Scientist: The target is a MoaD/ThiS family protein from a candidate division NC10 bacterium: MQDTKLGVREPIAVKVVMLGKSTQELVRDPGTTLADILAEQGVSGQMEARVNGETAHPSRRLADRDVVLLVPKIRGGTR

The starting minibinder is: QNFYNYDFGPADYDFNPRELRELGRFLRDFRREFRRNYHKMSKEERKFYEAFYRAQVRNYFRIKRELEAQQ

In silico complex, binder last:
Amino acid sequence: MQDTKLGVREPIAVKVVMLGKSTQELVRDPGTTLADILAEQGVSGQMEARVNGETAHPSRRLADRDVVLLVPKIRGGTR
Amino acid sequence: QNFYNYDFGPADYDFNPRELRELGRFLRDFRREFRRNYHKMSKEERKFYEAFYRAQVRNYFRIKRELEAQQ
């Protein structure tokens, strides 16, 4: 109502690729995080995510036209 | 011997050139991590990761050919 200077934010479009399984384009509210997408998709700890080609923390906020790549995690090191 | 029961369904969405480069980078990283950890994997894990990797390499080159045909 009085937020013309605060920046009205439009929904974001995020492409979610479960590599080797599926591709979806999702429309979400601004401020949606990677964690929100992972929870929606039922992603287990056996998978990892890249956002625009880079490994990303689940708390990362997604931007319009981001590409989230979900891939099998290779277990090995104790990091 | 057989990896054909993995559910790697069609991952044939249209990549733009940037997305294809990102896939390529992922595949190189994946191969490196696979080789680094191979000795700790079960036979089942090795077969799964090999099948996954091979399928995605086929996808990479298929998409690359498609993009080149558009030029």
């Amino acid at each position: 109502m009085q937020d013309t200077k605060l920046g009205v934010r439009e929904p974001i479009a995020v492409k979610v690729v479960m590599l080797g399984k599926s591709t979806q384009e999702l429309v979400r509210d601004p401020g949606t995080t990677l964690a929100d997408i992972l929870a929606e998709q039922g992603v287990s700890g056996q998978m990892e995510a890249r956002v625009n080609g880079e490994t990303a923390h689940p708390s990362r906020r997604l931007a319009d036209r981001d590409v989230v790549l979900l891939v099998p995690k290779i277990r090995g090191g104790t990091r | 011997q057989n990896f054909y029961n993995y559910d790697f369904g069609p991952a044939d969405y249209d990549f733009n050139p940037r997305e294809l480069r990102e896939l390529g980078r992922f595949l190189r990283d994946f191969r490196r991590e696979f080789r680094r950890n191979y000795h700790k994997m079960s036979k089942e894990e090795r077969k799964f990761y090999e099948a996954f990797y091979r399928a995605q390499v086929r996808n990479y080159f298929r998409i690359k050919r498609e993009l080149e045909a558009q030029q």

Colleague: All structures and binding effects here are computed, not measured, and could be mistaken.

Scientist: Comment on whether A11L with E33F favours or disfavours binding.

Colleague: The pair is predicted to disfavour it strongly, so the starting design remains the reference. The binder's loop residue Ala11 rests on target Gly20, while Glu33, in its first helix, grazes target Ile74. The variant has no reliable placement. Leucine may crowd the target's backbone, but either substitution could be responsible.

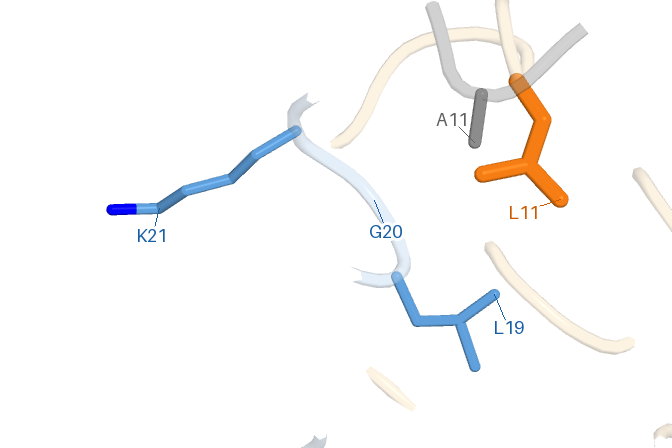
A11L is overlaid on the earlier pose near target Leu19, Gly20 and Lys21, with the old side chain gray, the new one orange and target residues blue. Each close-up shows one of several predicted models, with close polar atoms joined by dashes; some don't hold up in repeat predictions, and the text doesn't count them.

Scientist: What would you expect from F8T with D29W?

Colleague: Expect weaker binding, probably, so neither is kept. In the binder's first helix, Asp29 forms a salt bridge with target Arg50, whereas tryptophan only brushes Arg50 and Glu48. Binder position 8 also loses its faint touch on target Gly20. The missing charge pair is a plausible cause.

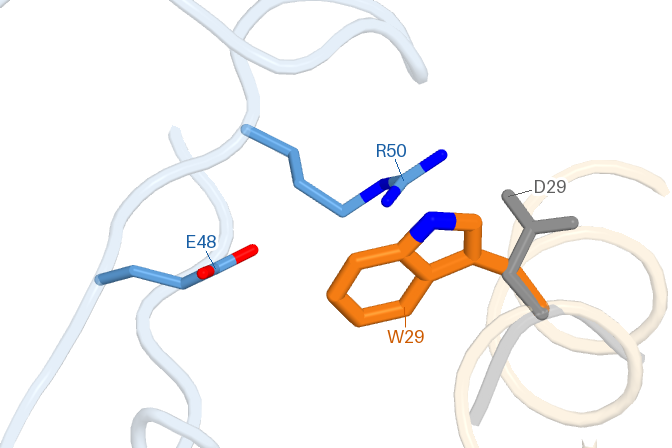
D29W is shown with target Glu48 and Arg50.

Scientist: How do D14P and E19N alter the interaction?

Colleague: It is predicted to be greatly diminished, and both are dropped. The binder's Asp14 lightly touches target Lys15, and its Glu19 forms a salt bridge with that lysine. No trustworthy pose emerges for the variant. Removing these negative charges could matter, as could proline's restriction of the loop backbone.

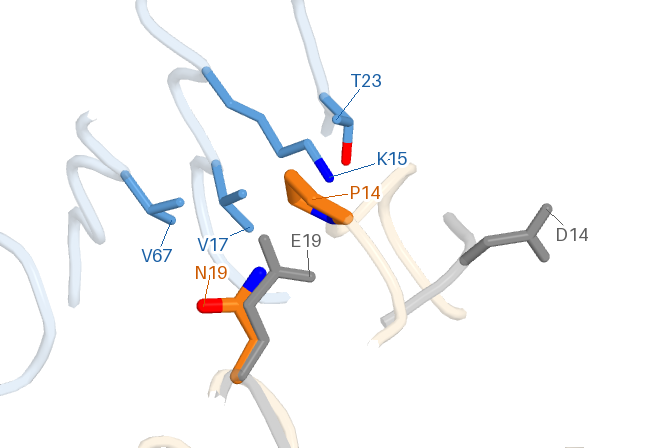
D14P and E19N are overlaid on the earlier pose beside target Lys15, Val17, Thr23 and Val67.

Scientist: Is F26D with E33L a gain or a loss?

Colleague: A large predicted loss, leaving the reference unchanged. From the binder's first helix, Phe26 lies against target Leu19, Arg50 and Val71, and the variant cannot be placed with confidence. A small, charged aspartate probably suits that largely greasy patch poorly, though Leu33 may contribute too.

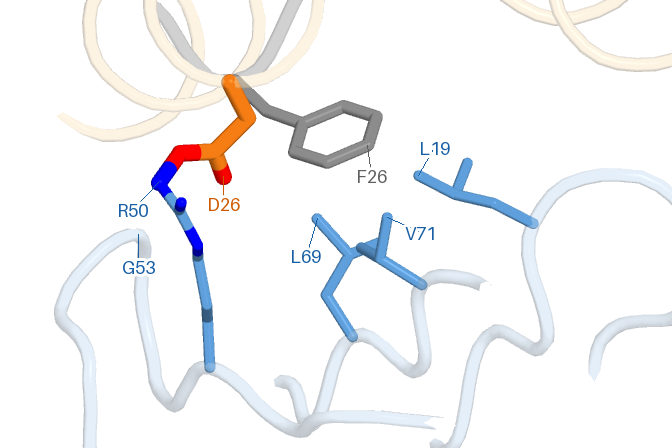
F26D is shown among target Leu19, Arg50, Gly53, Leu69 and Val71.

Scientist: Do F48S and F52L favour or disfavour binding?

Colleague: They strongly disfavour it in the prediction and are discarded. Both phenylalanines sit in the binder's second helix and meet target Pro72, with Phe52 also covering target Leu19. The variant finds no dependable pose. Aromatic rings stack well against proline, and these smaller side chains probably leave that surface poorly covered.

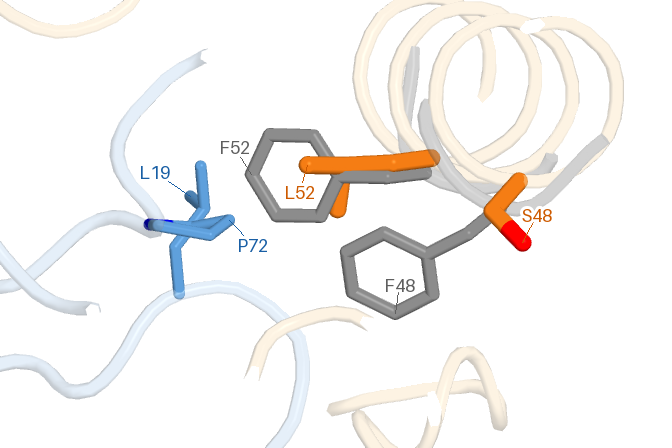
F48S and F52L are shown with target Leu19 and Pro72.

Scientist: What should I expect from F3Y with E22F?

Colleague: Expect much stronger binding; this variant becomes the reference. In the binder's first helix, Glu22 contacts only target Gly53, while Phe22 spreads across Asn52, Gly53 and Val67. Nearby, binder Arg18 gains a hydrogen bond to the backbone of target Arg65, and binder Arg25 settles against target Gly53. Neither residue at binder position 3 holds a steady contact, so I infer that the new ring at 22 matters more, although it is not isolated.

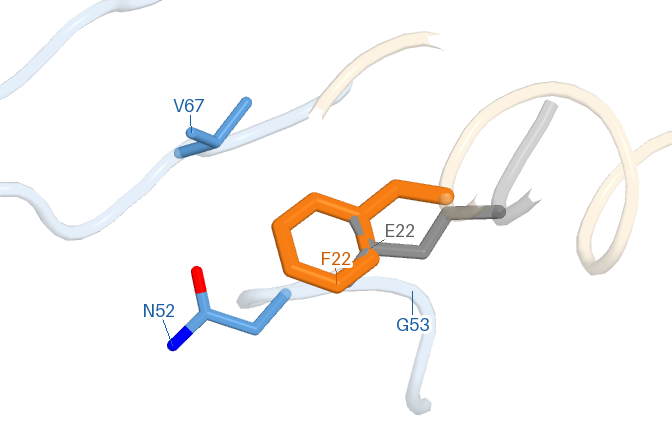
E22F is shown with target Asn52, Gly53 and Val67.

Scientist: State how N5K with F30L changes the interaction.

Colleague: The modelled interaction is diminished, so neither carries forward. Binder Leu30 still meets target Ile74, as Phe30 does, but binder Asn37 loses Ile74 and binder Tyr49 stops resting on target Lys73. Binder position 5 also gives up a light touch on target Lys21. The larger ring may help seat this end of the interface, or the added lysine may be unwelcome near another.

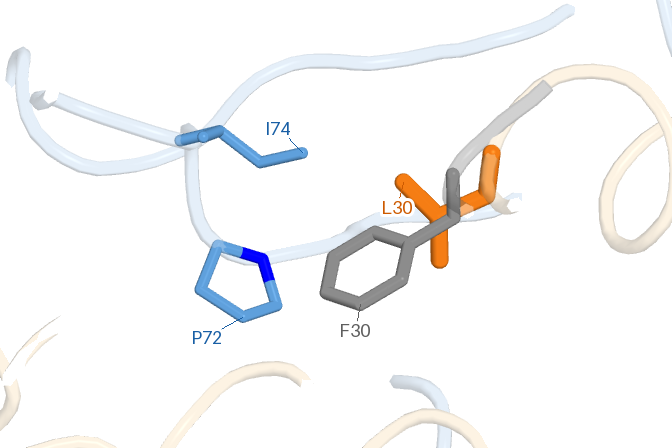
F30L is shown with target Pro72 and Ile74.

Scientist: Would you call N5Y with N37W a gain or a loss?

Colleague: Seemingly neither; predicted binding is about level and the reference stays. Binder Asn37 contacts target Ile74, and tryptophan extends that to Arg75 and Gly76. Binder Tyr5 grazes target Lys21 just as asparagine does. The target's tail may be too flexible for extra coverage to pay.

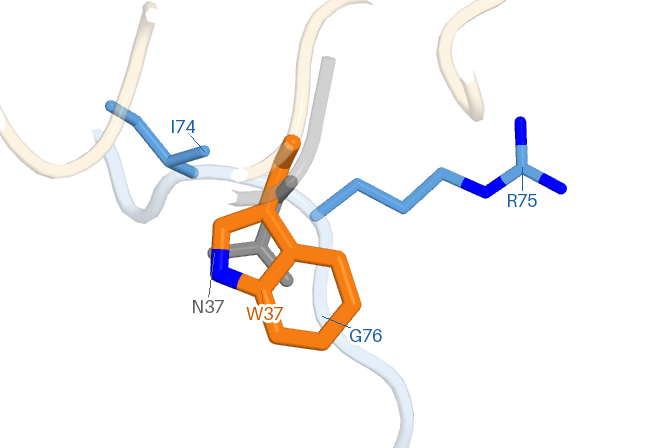
N37W is shown with target Ile74, Arg75 and Gly76.

Scientist: Comment on the effect of F8Y with F22Q on binding.

Colleague: They are predicted to disfavour it and are not kept. Binder Gln22 retains target Asn52 and Gly53 but loses Val67, and binder Arg25 leaves Gly53. In the binder's loop, Phe8 rests on target Gly20, which Tyr8 only skims. The result fits a preference for a nonpolar side chain against the valine, though both substitutions cost contact.

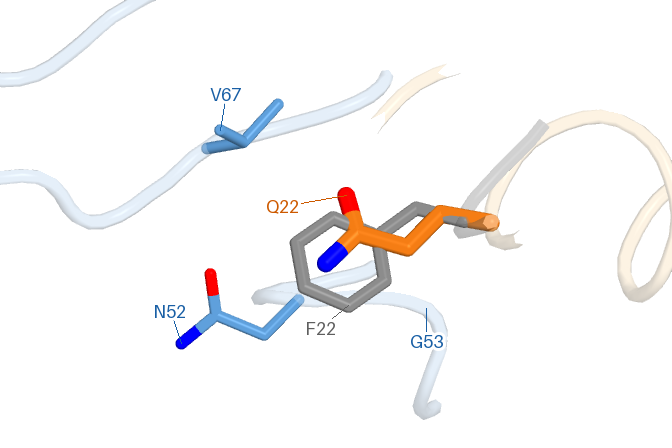
F22Q is shown with target Asn52, Gly53 and Val67.

Scientist: What would you expect if F22L and Q56E were applied?

Colleague: Expect roughly unchanged binding, so the reference stands. Binder Leu22 gives up target Gly53 but holds Asn52 and Val67. In the binder's second helix, Glu56 keeps glutamine's contact with target Leu19 and adds a hydrogen bond to the Gly20 backbone. Nonpolar contact with Val67 may matter more than aromaticity, unless that new bond masks a loss.

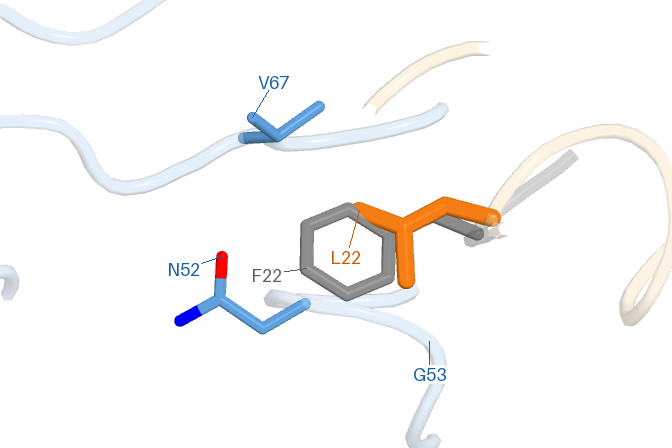
F22L is shown with target Asn52, Gly53 and Val67.

Scientist: How does the interaction respond to Y4I with E33W?

Colleague: It is greatly diminished in the prediction, and both are dropped. Binder Tyr4 lies on target Met47 and Pro72, and binder Glu33 on target Ile74; neither replacement keeps a stable contact. The binder shifts, and its Tyr49 loses a hydrogen bond to the backbone of target Lys73. Phenylalanine, leucine and tryptophan at binder position 33 all accompany large predicted losses, but always alongside another suspect substitution.

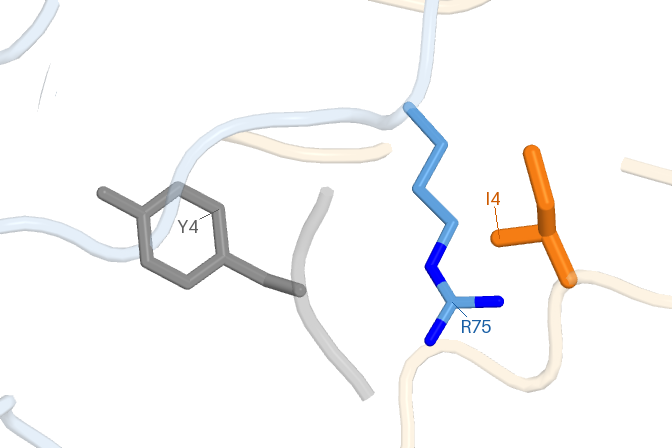
Y4I is shown with target Arg75, with the old binder overlaid on the new pose.

Scientist: Is Y3H with R25I a gain or a loss, in your view?

Colleague: A wash, as computed, so we keep the reference. Binder Arg25 rests on target Gly53 and forms a salt bridge with Glu54, while isoleucine only brushes Gly53 and Arg50. Binder position 3 has no lasting contact either way. That bridge appears dispensable, perhaps because water competes for it.

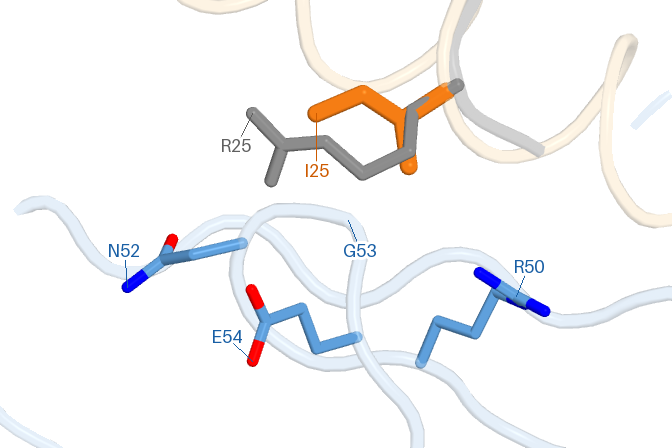
R25I is shown with target Arg50, Asn52, Gly53 and Glu54.

Scientist: Do P10A and F26Y favour or disfavour binding?

Colleague: They are predicted to do neither and are left out. Binder Tyr26 meets target Leu19, Arg50 and Val71 just as phenylalanine does, and binder Ala10 adds only a faint touch on target Gly20. Set beside the aspartate trial, this suggests the ring matters and a hydroxyl is tolerated.

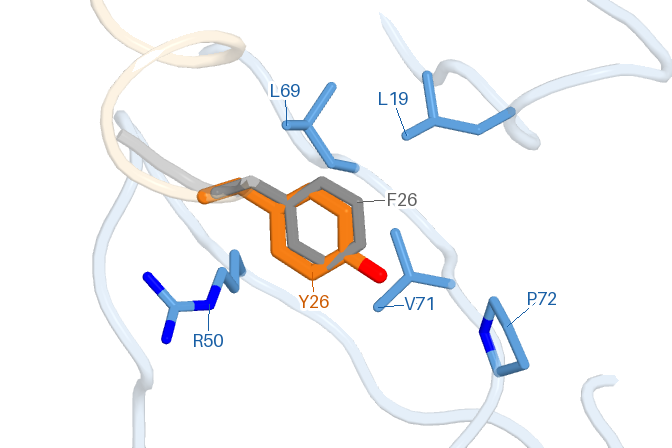
F26Y is shown among target Leu19, Arg50, Leu69, Val71 and Pro72.

Scientist: What do you expect from Y4F with D14G?

Colleague: Expect stronger binding, probably; this becomes the reference. Binder Phe4 gives up tyrosine's contacts with target Met47 and Pro72 and merely grazes Lys21. Binder Gly14 keeps aspartate's backbone hydrogen bond to target Lys15, and binder Asp7 gains a backbone-to-backbone bond with target Gly20. Glycine's flexibility may let the loop settle better, but the contacts cannot assign the credit.

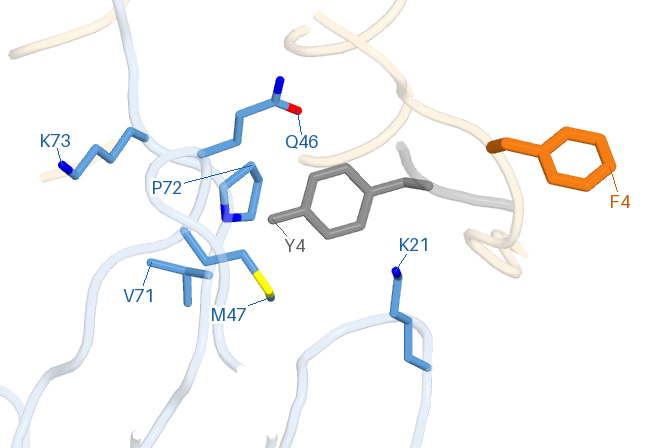
Y4F is shown with target Lys21, Gln46, Met47, Val71, Pro72 and Lys73.

Scientist: State how G14D with F48W alters the interaction.

Colleague: It is predicted to be diminished, so neither is adopted. Binder Asp14 retains the backbone bond to target Lys15, and binder Trp48 still meets target Pro72. However, the binder's Asp7 loses its bond to target Gly20, and its Tyr6 moves from Gly20 toward target Met18 and Leu19. This fits a benefit from glycine, though tryptophan's bulk could also be responsible.

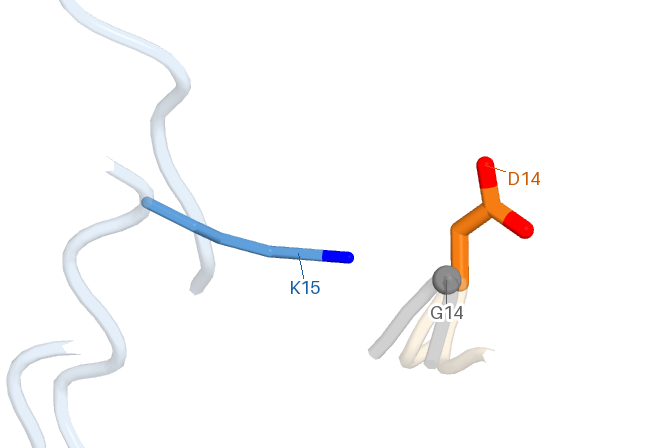
G14D is shown with target Lys15.

Scientist: Is F15W with R18K a gain or a loss?

Colleague: Seemingly a large loss in predicted binding, and the reference holds. The binder's loop residue Phe15 lies against target Lys15 and Val17, whereas tryptophan keeps only Val17. Binder Lys18 fails to reproduce arginine's hydrogen bond to the backbone of target Arg65, perhaps for lack of reach. The bond between binder Asp7 and target Gly20 disappears too, suggesting a wider disturbance of the loop.

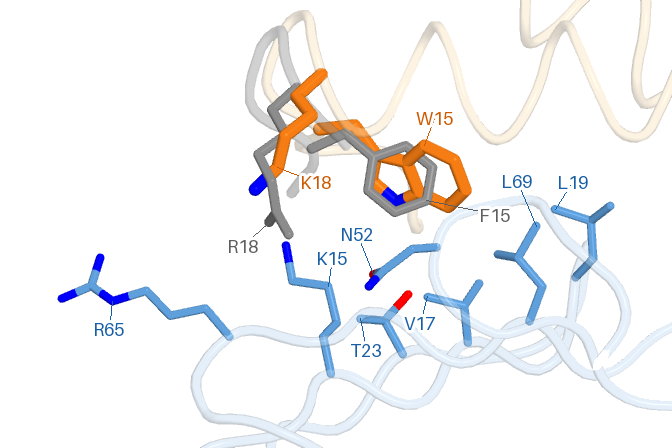
F15W and R18K are shown with target Lys15, Val17, Leu19, Thr23, Asn52, Arg65 and Leu69.

Scientist: Comment on whether L23I with Y49V favours binding.

Colleague: The pair is predicted to disfavour it and is not kept. Binder Ile23 retains leucine's contact with target Leu19 and adds Leu69. In the binder's second helix, Tyr49 lies against target Lys73 and Ile74 and hydrogen bonds to the Lys73 backbone; valine, short and lacking a hydroxyl, keeps only Ile74. That plausibly explains the decline, although binder Asp7 again loses its bond to target Gly20.

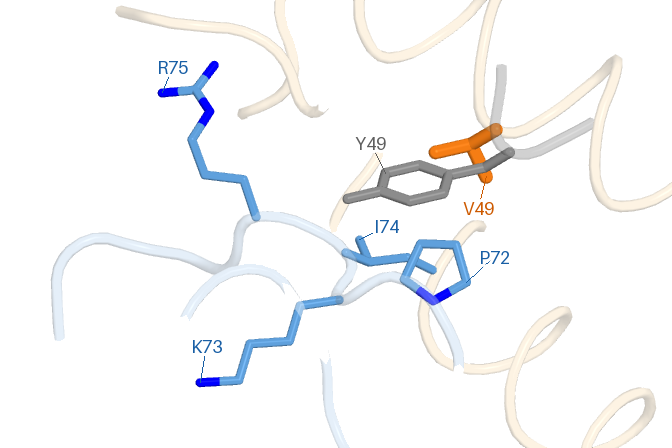
Y49V is shown with target Pro72, Lys73, Ile74 and Arg75.

Scientist: Which design is best overall?

Colleague: The one carrying F3Y, Y4F, D14G and E22F, which has a confidently modelled interface and is predicted to bind much better than the start: QNYFNYDFGPADYGFNPRELRFLGRFLRDFRREFRRNYHKMSKEERKFYEAFYRAQVRNYFRIKRELEAQQ

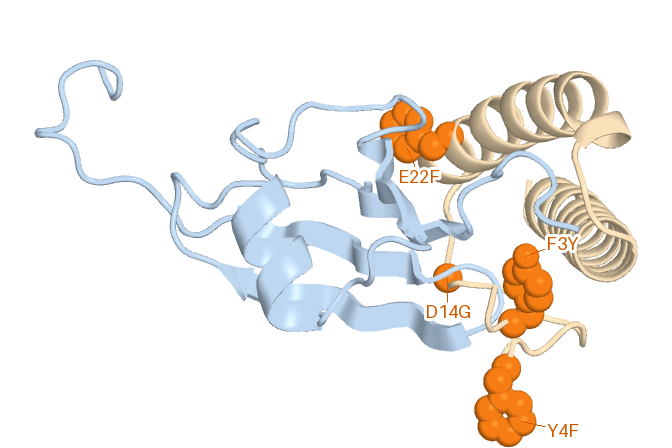
The final complex is shown with the target pale blue, the binder pale orange and side chains that differ from the start as orange spheres.

Scientist: What does this target want from a binder?

Colleague: The predictions favour nonpolar cover over the target's Leu19, Val71, Pro72 and Ile74, supplied by binder Leu23 and aromatic rings at 26, 30, 48 and 52. Binder position 22 does best with phenylalanine, or perhaps leucine, reaching target Val67, and Phe15 suits target Lys15 and Val17.

Around that core, they favour binder Glu19 and Asp29 pairing with target Lys15 and Arg50, and binder Arg18 and Tyr49 bonding to the target's backbone at Arg65 and Lys73. The binder's loop fares best with Phe4 and Gly14 together and its Asp7 bonded to target Gly20.

They argue against shrinking the core rings, putting a polar residue at binder position 22, removing those charge pairs and, less certainly, adding hydrophobic bulk at 11 or 33. Extra reach along the target's tail brings no evident benefit. Because substitutions come in pairs, each single-position preference remains an inference.